How does a binder hold a surface that mixes exposed backbone, small hydrophobic patches and lysines? Backbone needs precisely placed hydrogen-bond partners, hydrophobic patches need cover, and charges need water or a counter-charge. A nanobody meets all three demands on this target, a DbpA RNA binding domain-containing protein from an unclassified Oleiphilus.

Target sequence: AKGDYPQADWVSIEVSGGKRDKVRPGDLLGALTAKGGLDGSDVGKIRIVPNASFVAVKADLARKALNMLNEGNIKGRKFRARKLK

Starting nanobody: QVQLVESGGGLVQTGGSLRLSCAASGYTDAIFFMGWFRQAPGKEREFVSSIDLFRGSTFYANSVKGRFTISRDNAKNTVYLQMNSLKAEDTAVYYCAARDFYAGGLRSVSSADYWGQGTQVTVSS

Structure prediction before any mutation:
Amino acid sequence: AKGDYPQADWVSIEVSGGKRDKVRPGDLLGALTAKGGLDGSDVGKIRIVPNASFVAVKADLARKALNMLNEGNIKGRKFRARKLK
Amino acid sequence: QVQLVESGGGLVQTGGSLRLSCAASGYTDAIFFMGWFRQAPGKEREFVSSIDLFRGSTFYANSVKGRFTISRDNAKNTVYLQMNSLKAEDTAVYYCAARDFYAGGLRSVSSADYWGQGTQVTVSS
């Protein structure tokens, strides 16, 4: 059976770095939950593909999540984040 | 697609010890939690222990605190359950579980995304 995912409350954010950039799910979790950021309870599923990553966050915190990802560093580099529909 | 394979179950006397292992394979990159549940005959499957694979936090059911320890080997995507001071009431099929969604943790049957086939643990007097 699948785990319980309350779908209506979540949006996906695309990050312009992926497996080829050595981005790991823990890097995205860390960037989002840095001081002043989101809580772990606000973070859902993460998917890493070769050139991009996707992270689910609570919909009402999407702007804050984008700020944390766009302003922060991941693996010592900056990547661009955008909200998906 | 994630596959979980448990091992280490068996027959042991009360007061004894066993160590269970669970190896994860497949798409494991975004598995946030792994853990153990158990089901005794005629009872509902219940939470035993889990670990946050990224932050290292561990969680235990009250009935096993101080006796069971969960740990991990990140190099092989394997978690372990060290079970000490075993009692007859620990007799059950033990199931490995994993969760690929961070919020909520892995502390209830409904929060598990993936399950192993189970390994029998029998504690005799």

Every structure and outcome here comes from computation, not from experiment. Target residues are always marked as such, and all others belong to the binder. The starting nanobody is the working design until a mutant beats it.

## Mutant 1

Does D29T/A30S/R55I/F101W bind more tightly than the working design?

Prediction: No, far less tightly. In CDR1, S30 gains a hydrogen bond to target I46, but T29 loses the salt bridge to target K19. In CDR2, I55 cannot hydrogen-bond to target T33, and in CDR3, W101 trades target Y5 for target A56. The binder shifts, breaking its bonds to target G3 and D4.

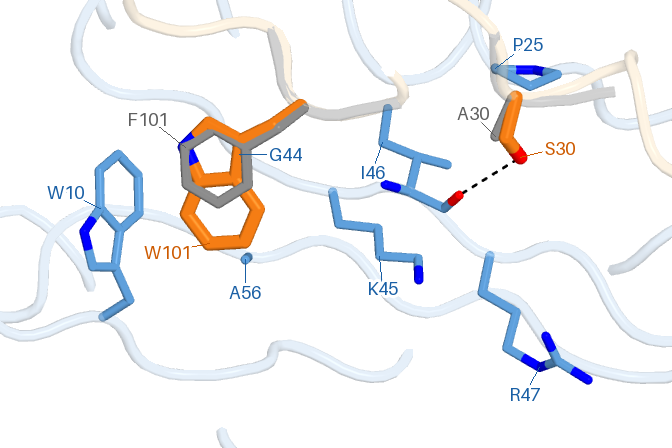
F101W and A30S near target W10, K45 and I46, with old side chains gray, new ones orange and target residues blue. Dashes in these pictures mark polar contacts in a single prediction; the text follows the consensus of the predictions, so the two can differ.

## Mutant 2

Does F54V/A112F improve affinity?

Prediction: No, affinity drops sharply. F54 in CDR2 normally covers target helix residues P25, G26 and L29, while A112 in CDR3 pairs backbones with target G3. The mutant cannot be placed reliably, so the cause remains open.

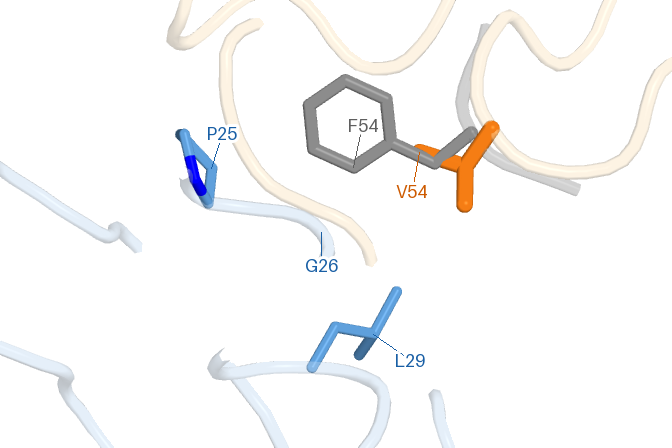
F54V beside target P25, G26 and L29.

## Mutant 3

Where does F54S/R55A stand against the working design?

Prediction: Behind it. Small, polar S54 only grazes target L29, and A55 loses the bond to target T33. CDR3 also loses contacts with target G3, D4 and Y5, suggesting that CDR2 helps steady the wider interface.

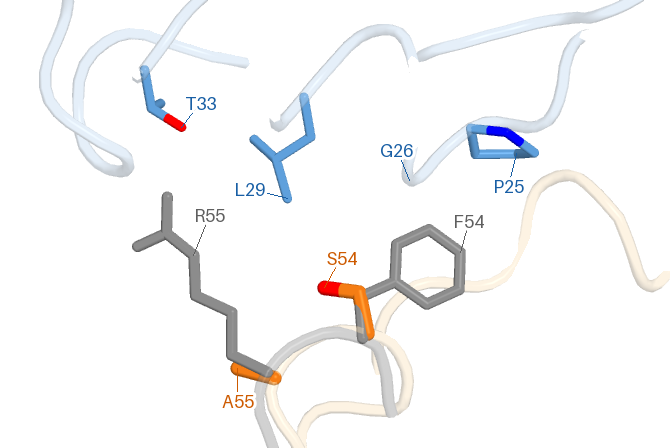
F54S and R55A beside target P25, G26, L29 and T33.

## Mutant 4

Would you keep A30Y/S110R or drop it?

Prediction: Drop it; binding suffers badly. A30 lightly brushes target P25 and I46, and S110 in CDR3 pairs backbones with target D4. Larger side chains may crowd these spots, though no dependable structure shows it.

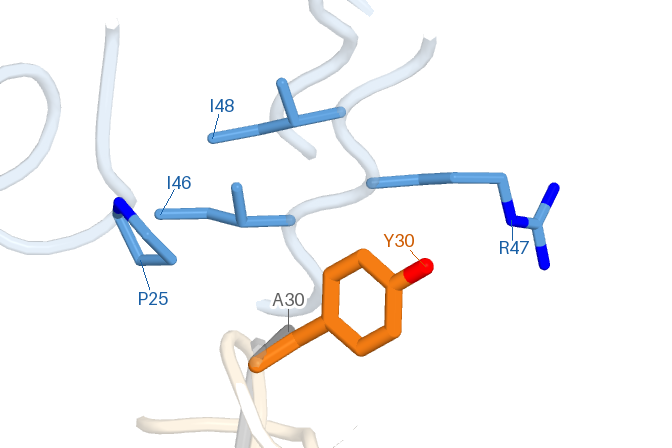
A30Y near target P25 and I46.

## Mutant 5

Could A103M/D113L cost the binder some grip?

Prediction: Yes, the grip loosens greatly. In CDR3, A103 fits against target W10 and S41 while pairing backbones with target V43, and D113 hydrogen-bonds to target G3. The new arrangement is uncertain, but methionine may be too long, and leucine's side chain cannot hydrogen-bond.

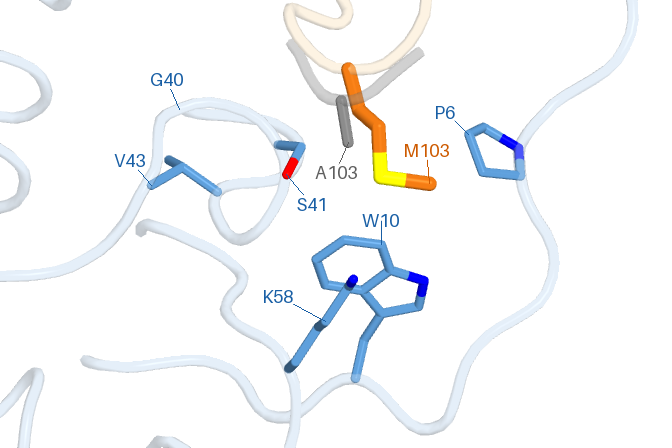
A103M near target W10, S41 and V43.

## Mutant 6

How does Y102L/D113H look for binding?

Prediction: Poor; binding deteriorates. L102 preserves tyrosine's CDR3 packing against target L29, G40 and V43 and its backbone bond to target G44. H113 lies against target G3 and Y5 and bonds to target D4. R55 loses target T33, but otherwise the contacts explain little.

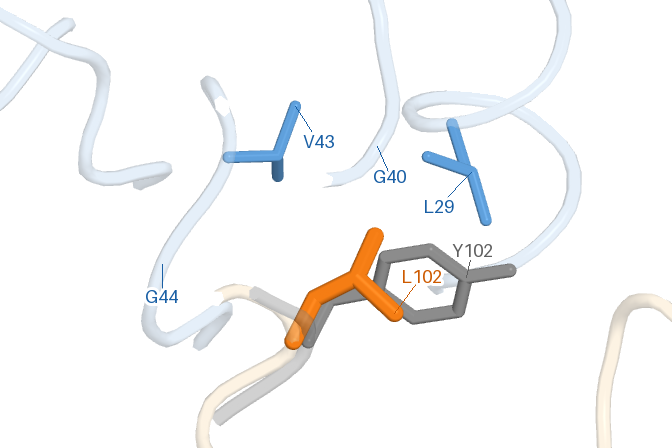
Y102L among target L29, G40, V43 and G44.

## Mutant 7

Does F101N/D113M bind more tightly than the working design?

Prediction: No, much less tightly. N101 keeps target G44 and K45 but loses target Y5 and W10, aromatic residues that probably prefer a neighboring ring. M113 finds no lasting partner, and the backbone bonds from S110 and A112 disappear.

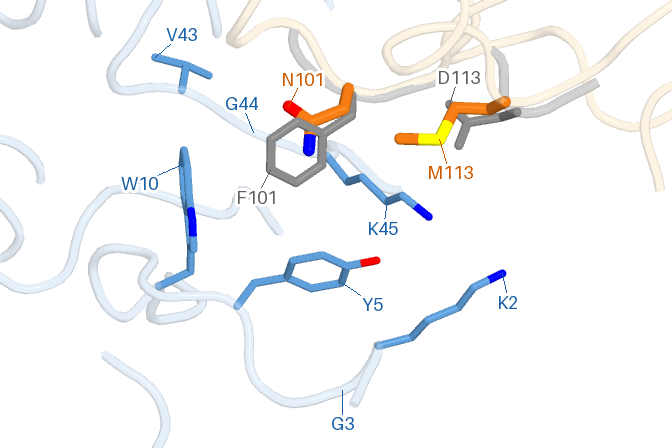
F101N and D113M near target G3, Y5, W10 and K45.

## Mutant 8

Would Y27S/D29S/A30W/A103I raise affinity?

Prediction: No, affinity falls steeply. CDR1 gives up the tyrosine that bonds to the backbone of target I48 and the charge that pairs with target K19. Two alanines also become bulky. Without a trustworthy structure, either lost bonds or crowding could be responsible.

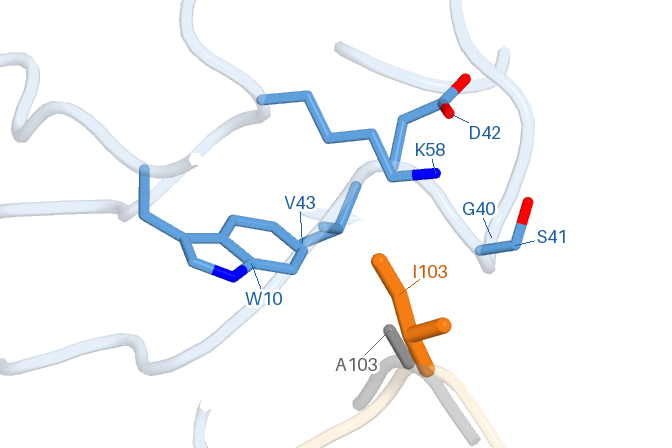
A103I overlaid on the working design's pose, near target W10, S41 and V43.

## Mutant 9

Where does Y27E/F32K rank against the working design?

Prediction: Far behind, with no clear binding arrangement. These CDR1 rings normally meet target I48 and I46, respectively. Placing charged lysine beside hydrophobic isoleucine is plausibly costly, although glutamate may contribute too.

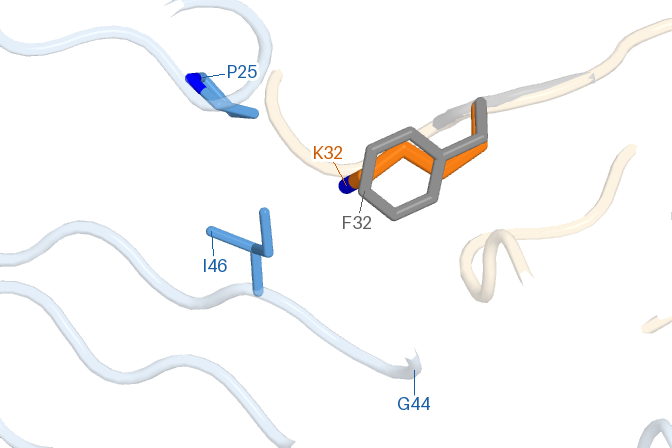
F32K overlaid on the working design's pose, near target P25, G44 and I46.

## Mutant 10

Is D29S/F32Y/Y102Q/S110G worth keeping?

Prediction: Drop it; binding suffers heavily. S29 lacks the charge for target K19, Y32 and Q102 add polarity where the binder meets target I46 and L29, and glycine may loosen the backbone facing target D4. These remain guesses, since the mutant's placement is unresolved.

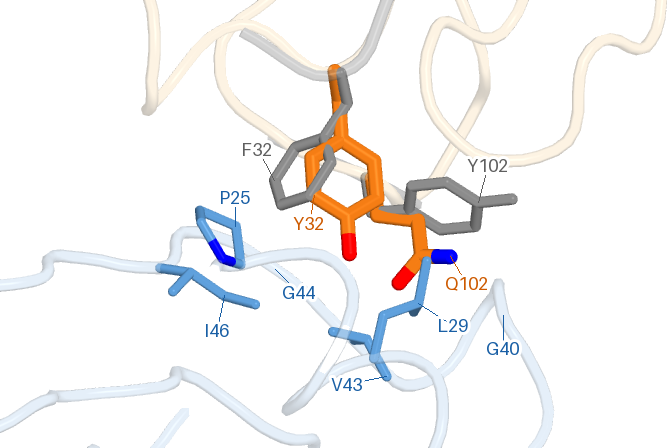
F32Y and Y102Q overlaid on the working design's pose, near target L29, V43 and I46.

## Mutant 11

Could A30V/D100W/A103H/A112E weaken the binder's hold?

Prediction: Yes, severely. Replacing D100 in CDR3 removes a salt bridge to target K45, while histidine may overfill alanine's place beside target W10. No reliable complex emerges to separate the four mutations.

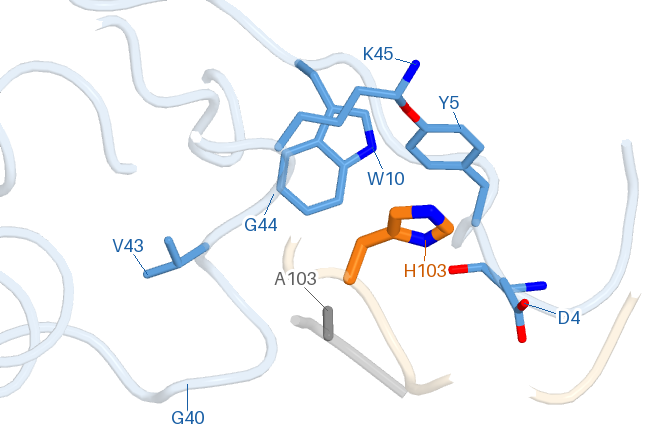
A103H near target W10, G40 and V43.

## Mutant 12

How does Y27R/S111Y look for binding?

Prediction: Unremarkable, with binding about unchanged. R27 loses the bond to target I48, while Y111 in CDR3 turns serine's glancing contact into packing against target D4 and P6. The effects may cancel, or both may be small. The working design stays.

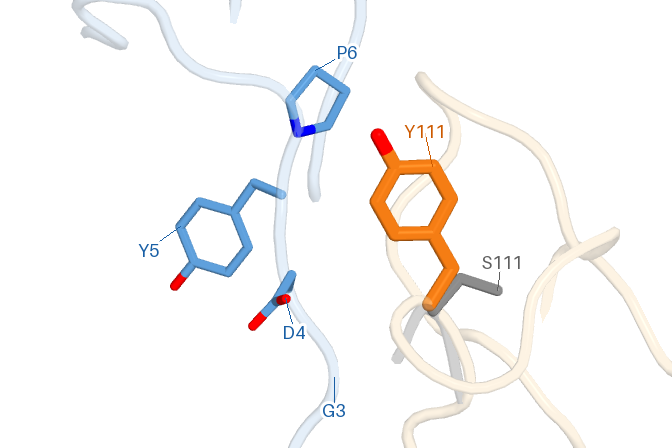
S111Y beside target D4 and P6.

## Mutant 13

Does Y27R/R55G/A103G/S111D hold the target more tightly than the working design?

Prediction: No, far less tightly. The side chains that bond to target I48 and T33 are replaced, and the methyl group beside target W10 is gone. Two new glycines may also make the loops floppier, but the bound structure is uncertain.

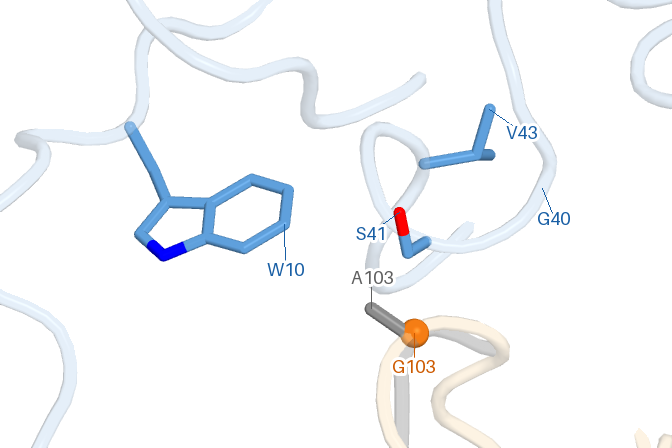
A103G near target W10, G40, S41 and V43.

## Mutant 14

Does affinity improve with Y27D/Y102R/A112F/D113G?

Prediction: No, it plunges. Arginine brings charge to the position facing target L29 and V43, and both residues that bond to target G3 change. Either could disturb CDR3, though the new contacts cannot be established.

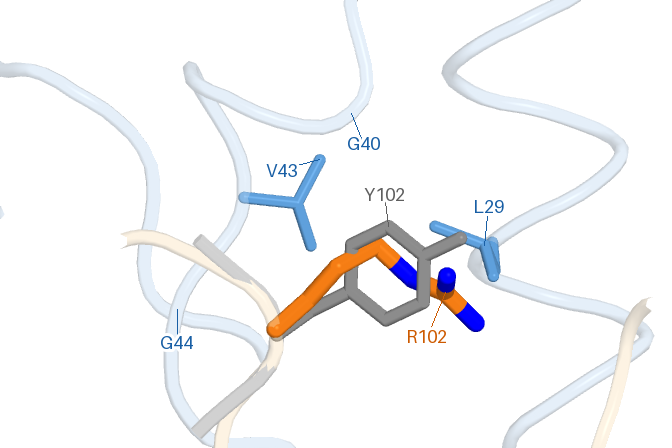
Y102R overlaid on the working design's pose, near target L29 and V43.

## Mutant 15

How does A30R/F54A/D100L/S110M compare with the working design?

Prediction: Far behind it. Alanine offers little cover for target P25 and L29, and leucine cannot replace the salt bridge to target K45. With no convincing placement, the roles of the longer side chains at 30 and 110 stay unknown.

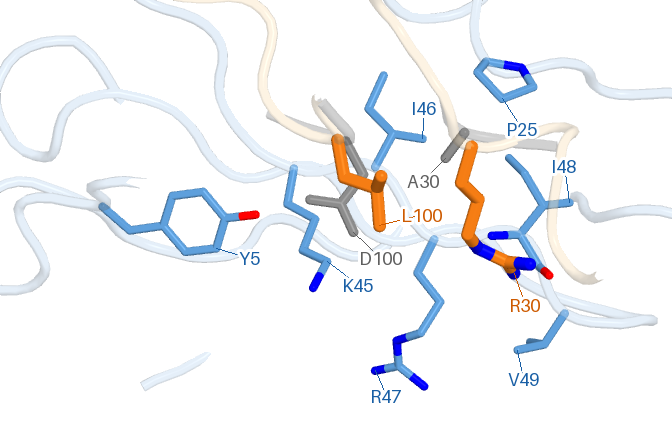
A30R and D100L overlaid on the working design's pose, near target P25, K45 and I46.

## Mutant 16

Would you keep R99S/F101N or drop it?

Prediction: Drop it; binding suffers. In CDR3, S99 gives up arginine's faint contact with target G3, D4 and Y5. N101 retains only target G44 from phenylalanine's partners, and S110 and A112 lose their backbone bonds. The ring may help position the whole loop.

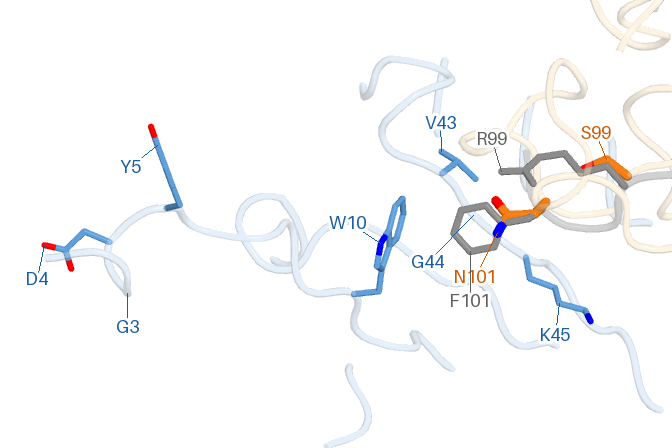
F101N and R99S near target D4, Y5, W10 and G44.

## Mutant 17

Could F54P/D113S cost the binder some grip?

Prediction: No, the grip tightens. P54 still rests against target G26 and L29, and S113 exchanges the bond to target G3 for a backbone pairing with target K2. Packing from position 54 to target P25 and from A103 to target W10 lapses. Proline may stiffen CDR2 while staying nonpolar, but neither mutation is tested alone. Both enter the working design.

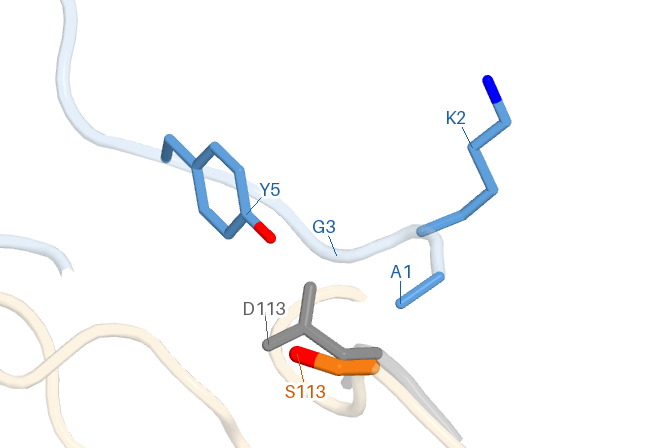
D113S near target A1, K2, G3 and Y5.

## Mutant 18

How does F32L/S111Y/A112S/S113D look for binding?

Prediction: Promising; binding improves. L32 keeps target I46 but gives up phenylalanine's contacts with target P25 and K45. Where contact was faint, Y111 now lies against target D4 and S112 pairs backbones with target G3. Restored D113 switches from target K2 back to target G3, D100 gains a salt bridge to target K2, and P54 trades target G26 for target P25. Fuller engagement of the target's N-terminal loop may explain the gain. All four mutations carry forward.

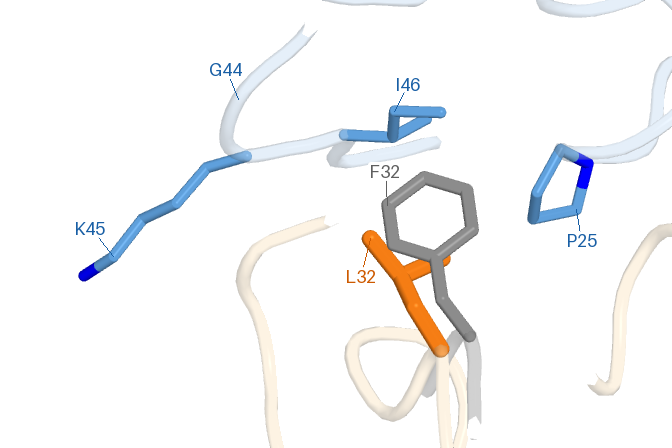
F32L near target P25, K45 and I46.

## Mutant 19

Does L32F/F101N bind more tightly than the updated working design?

Prediction: No, far less tightly. F32 regains target P25, but N101 loses target Y5, P6 and W10. The binder shifts, separating P54 from target P25 and breaking the bonds from R99 to target D4 and D100 to target K2. The missing ring is the likelier cause, since every mutant carrying F101N fares worse.

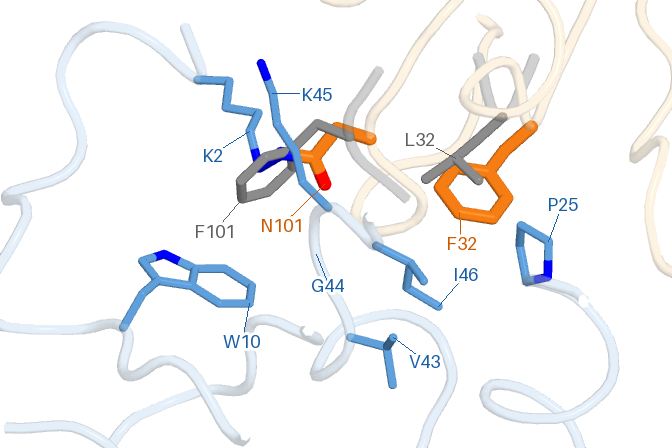
F101N and L32F near target W10, P25, K45 and I46.

## What this target wants

The best design is mutant 18, predicted to bind far better than the start. Its net mutations are F32L/F54P/S111Y/A112S.

Final sequence: QVQLVESGGGLVQTGGSLRLSCAASGYTDAILFMGWFRQAPGKEREFVSSIDLPRGSTFYANSVKGRFTISRDNAKNTVYLQMNSLKAEDTAVYYCAARDFYAGGLRSVSYSDYWGQGTQVTVSS

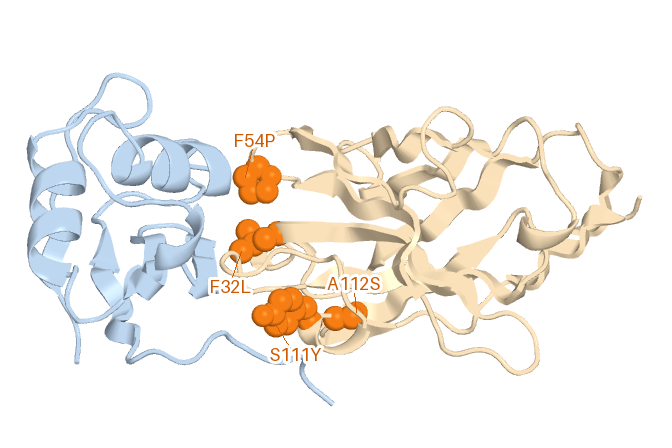
The final complex, with the target pale blue, the binder pale orange and side chains that differ from the start as orange spheres.

The predictions favor an interface centered on CDR3. Acidic D100 meets target K2 and K45, aromatic F101 lies against target Y5, P6 and W10, and Y102 covers target L29 and V43. The backbones of Y102 and small A103 pair with target G44 and V43. Further along, S110, S112 and D113 hydrogen-bond to the backbone of target G3 and D4, with Y111 adding packing.

Around this core, the models favor hydrophobic L32 against target I46, compact P54 against the target's helix, acidic D29 for target K19, and R55 as a hydrogen-bond donor to target T33.

Because mutations always come in groups, the cautions are inferences. The predictions argue against asparagine at 101, polar or charged replacements at 102, anything larger or smaller than alanine at 103, bulk at 30, lysine at 32, and removing the acids that face the target's lysines.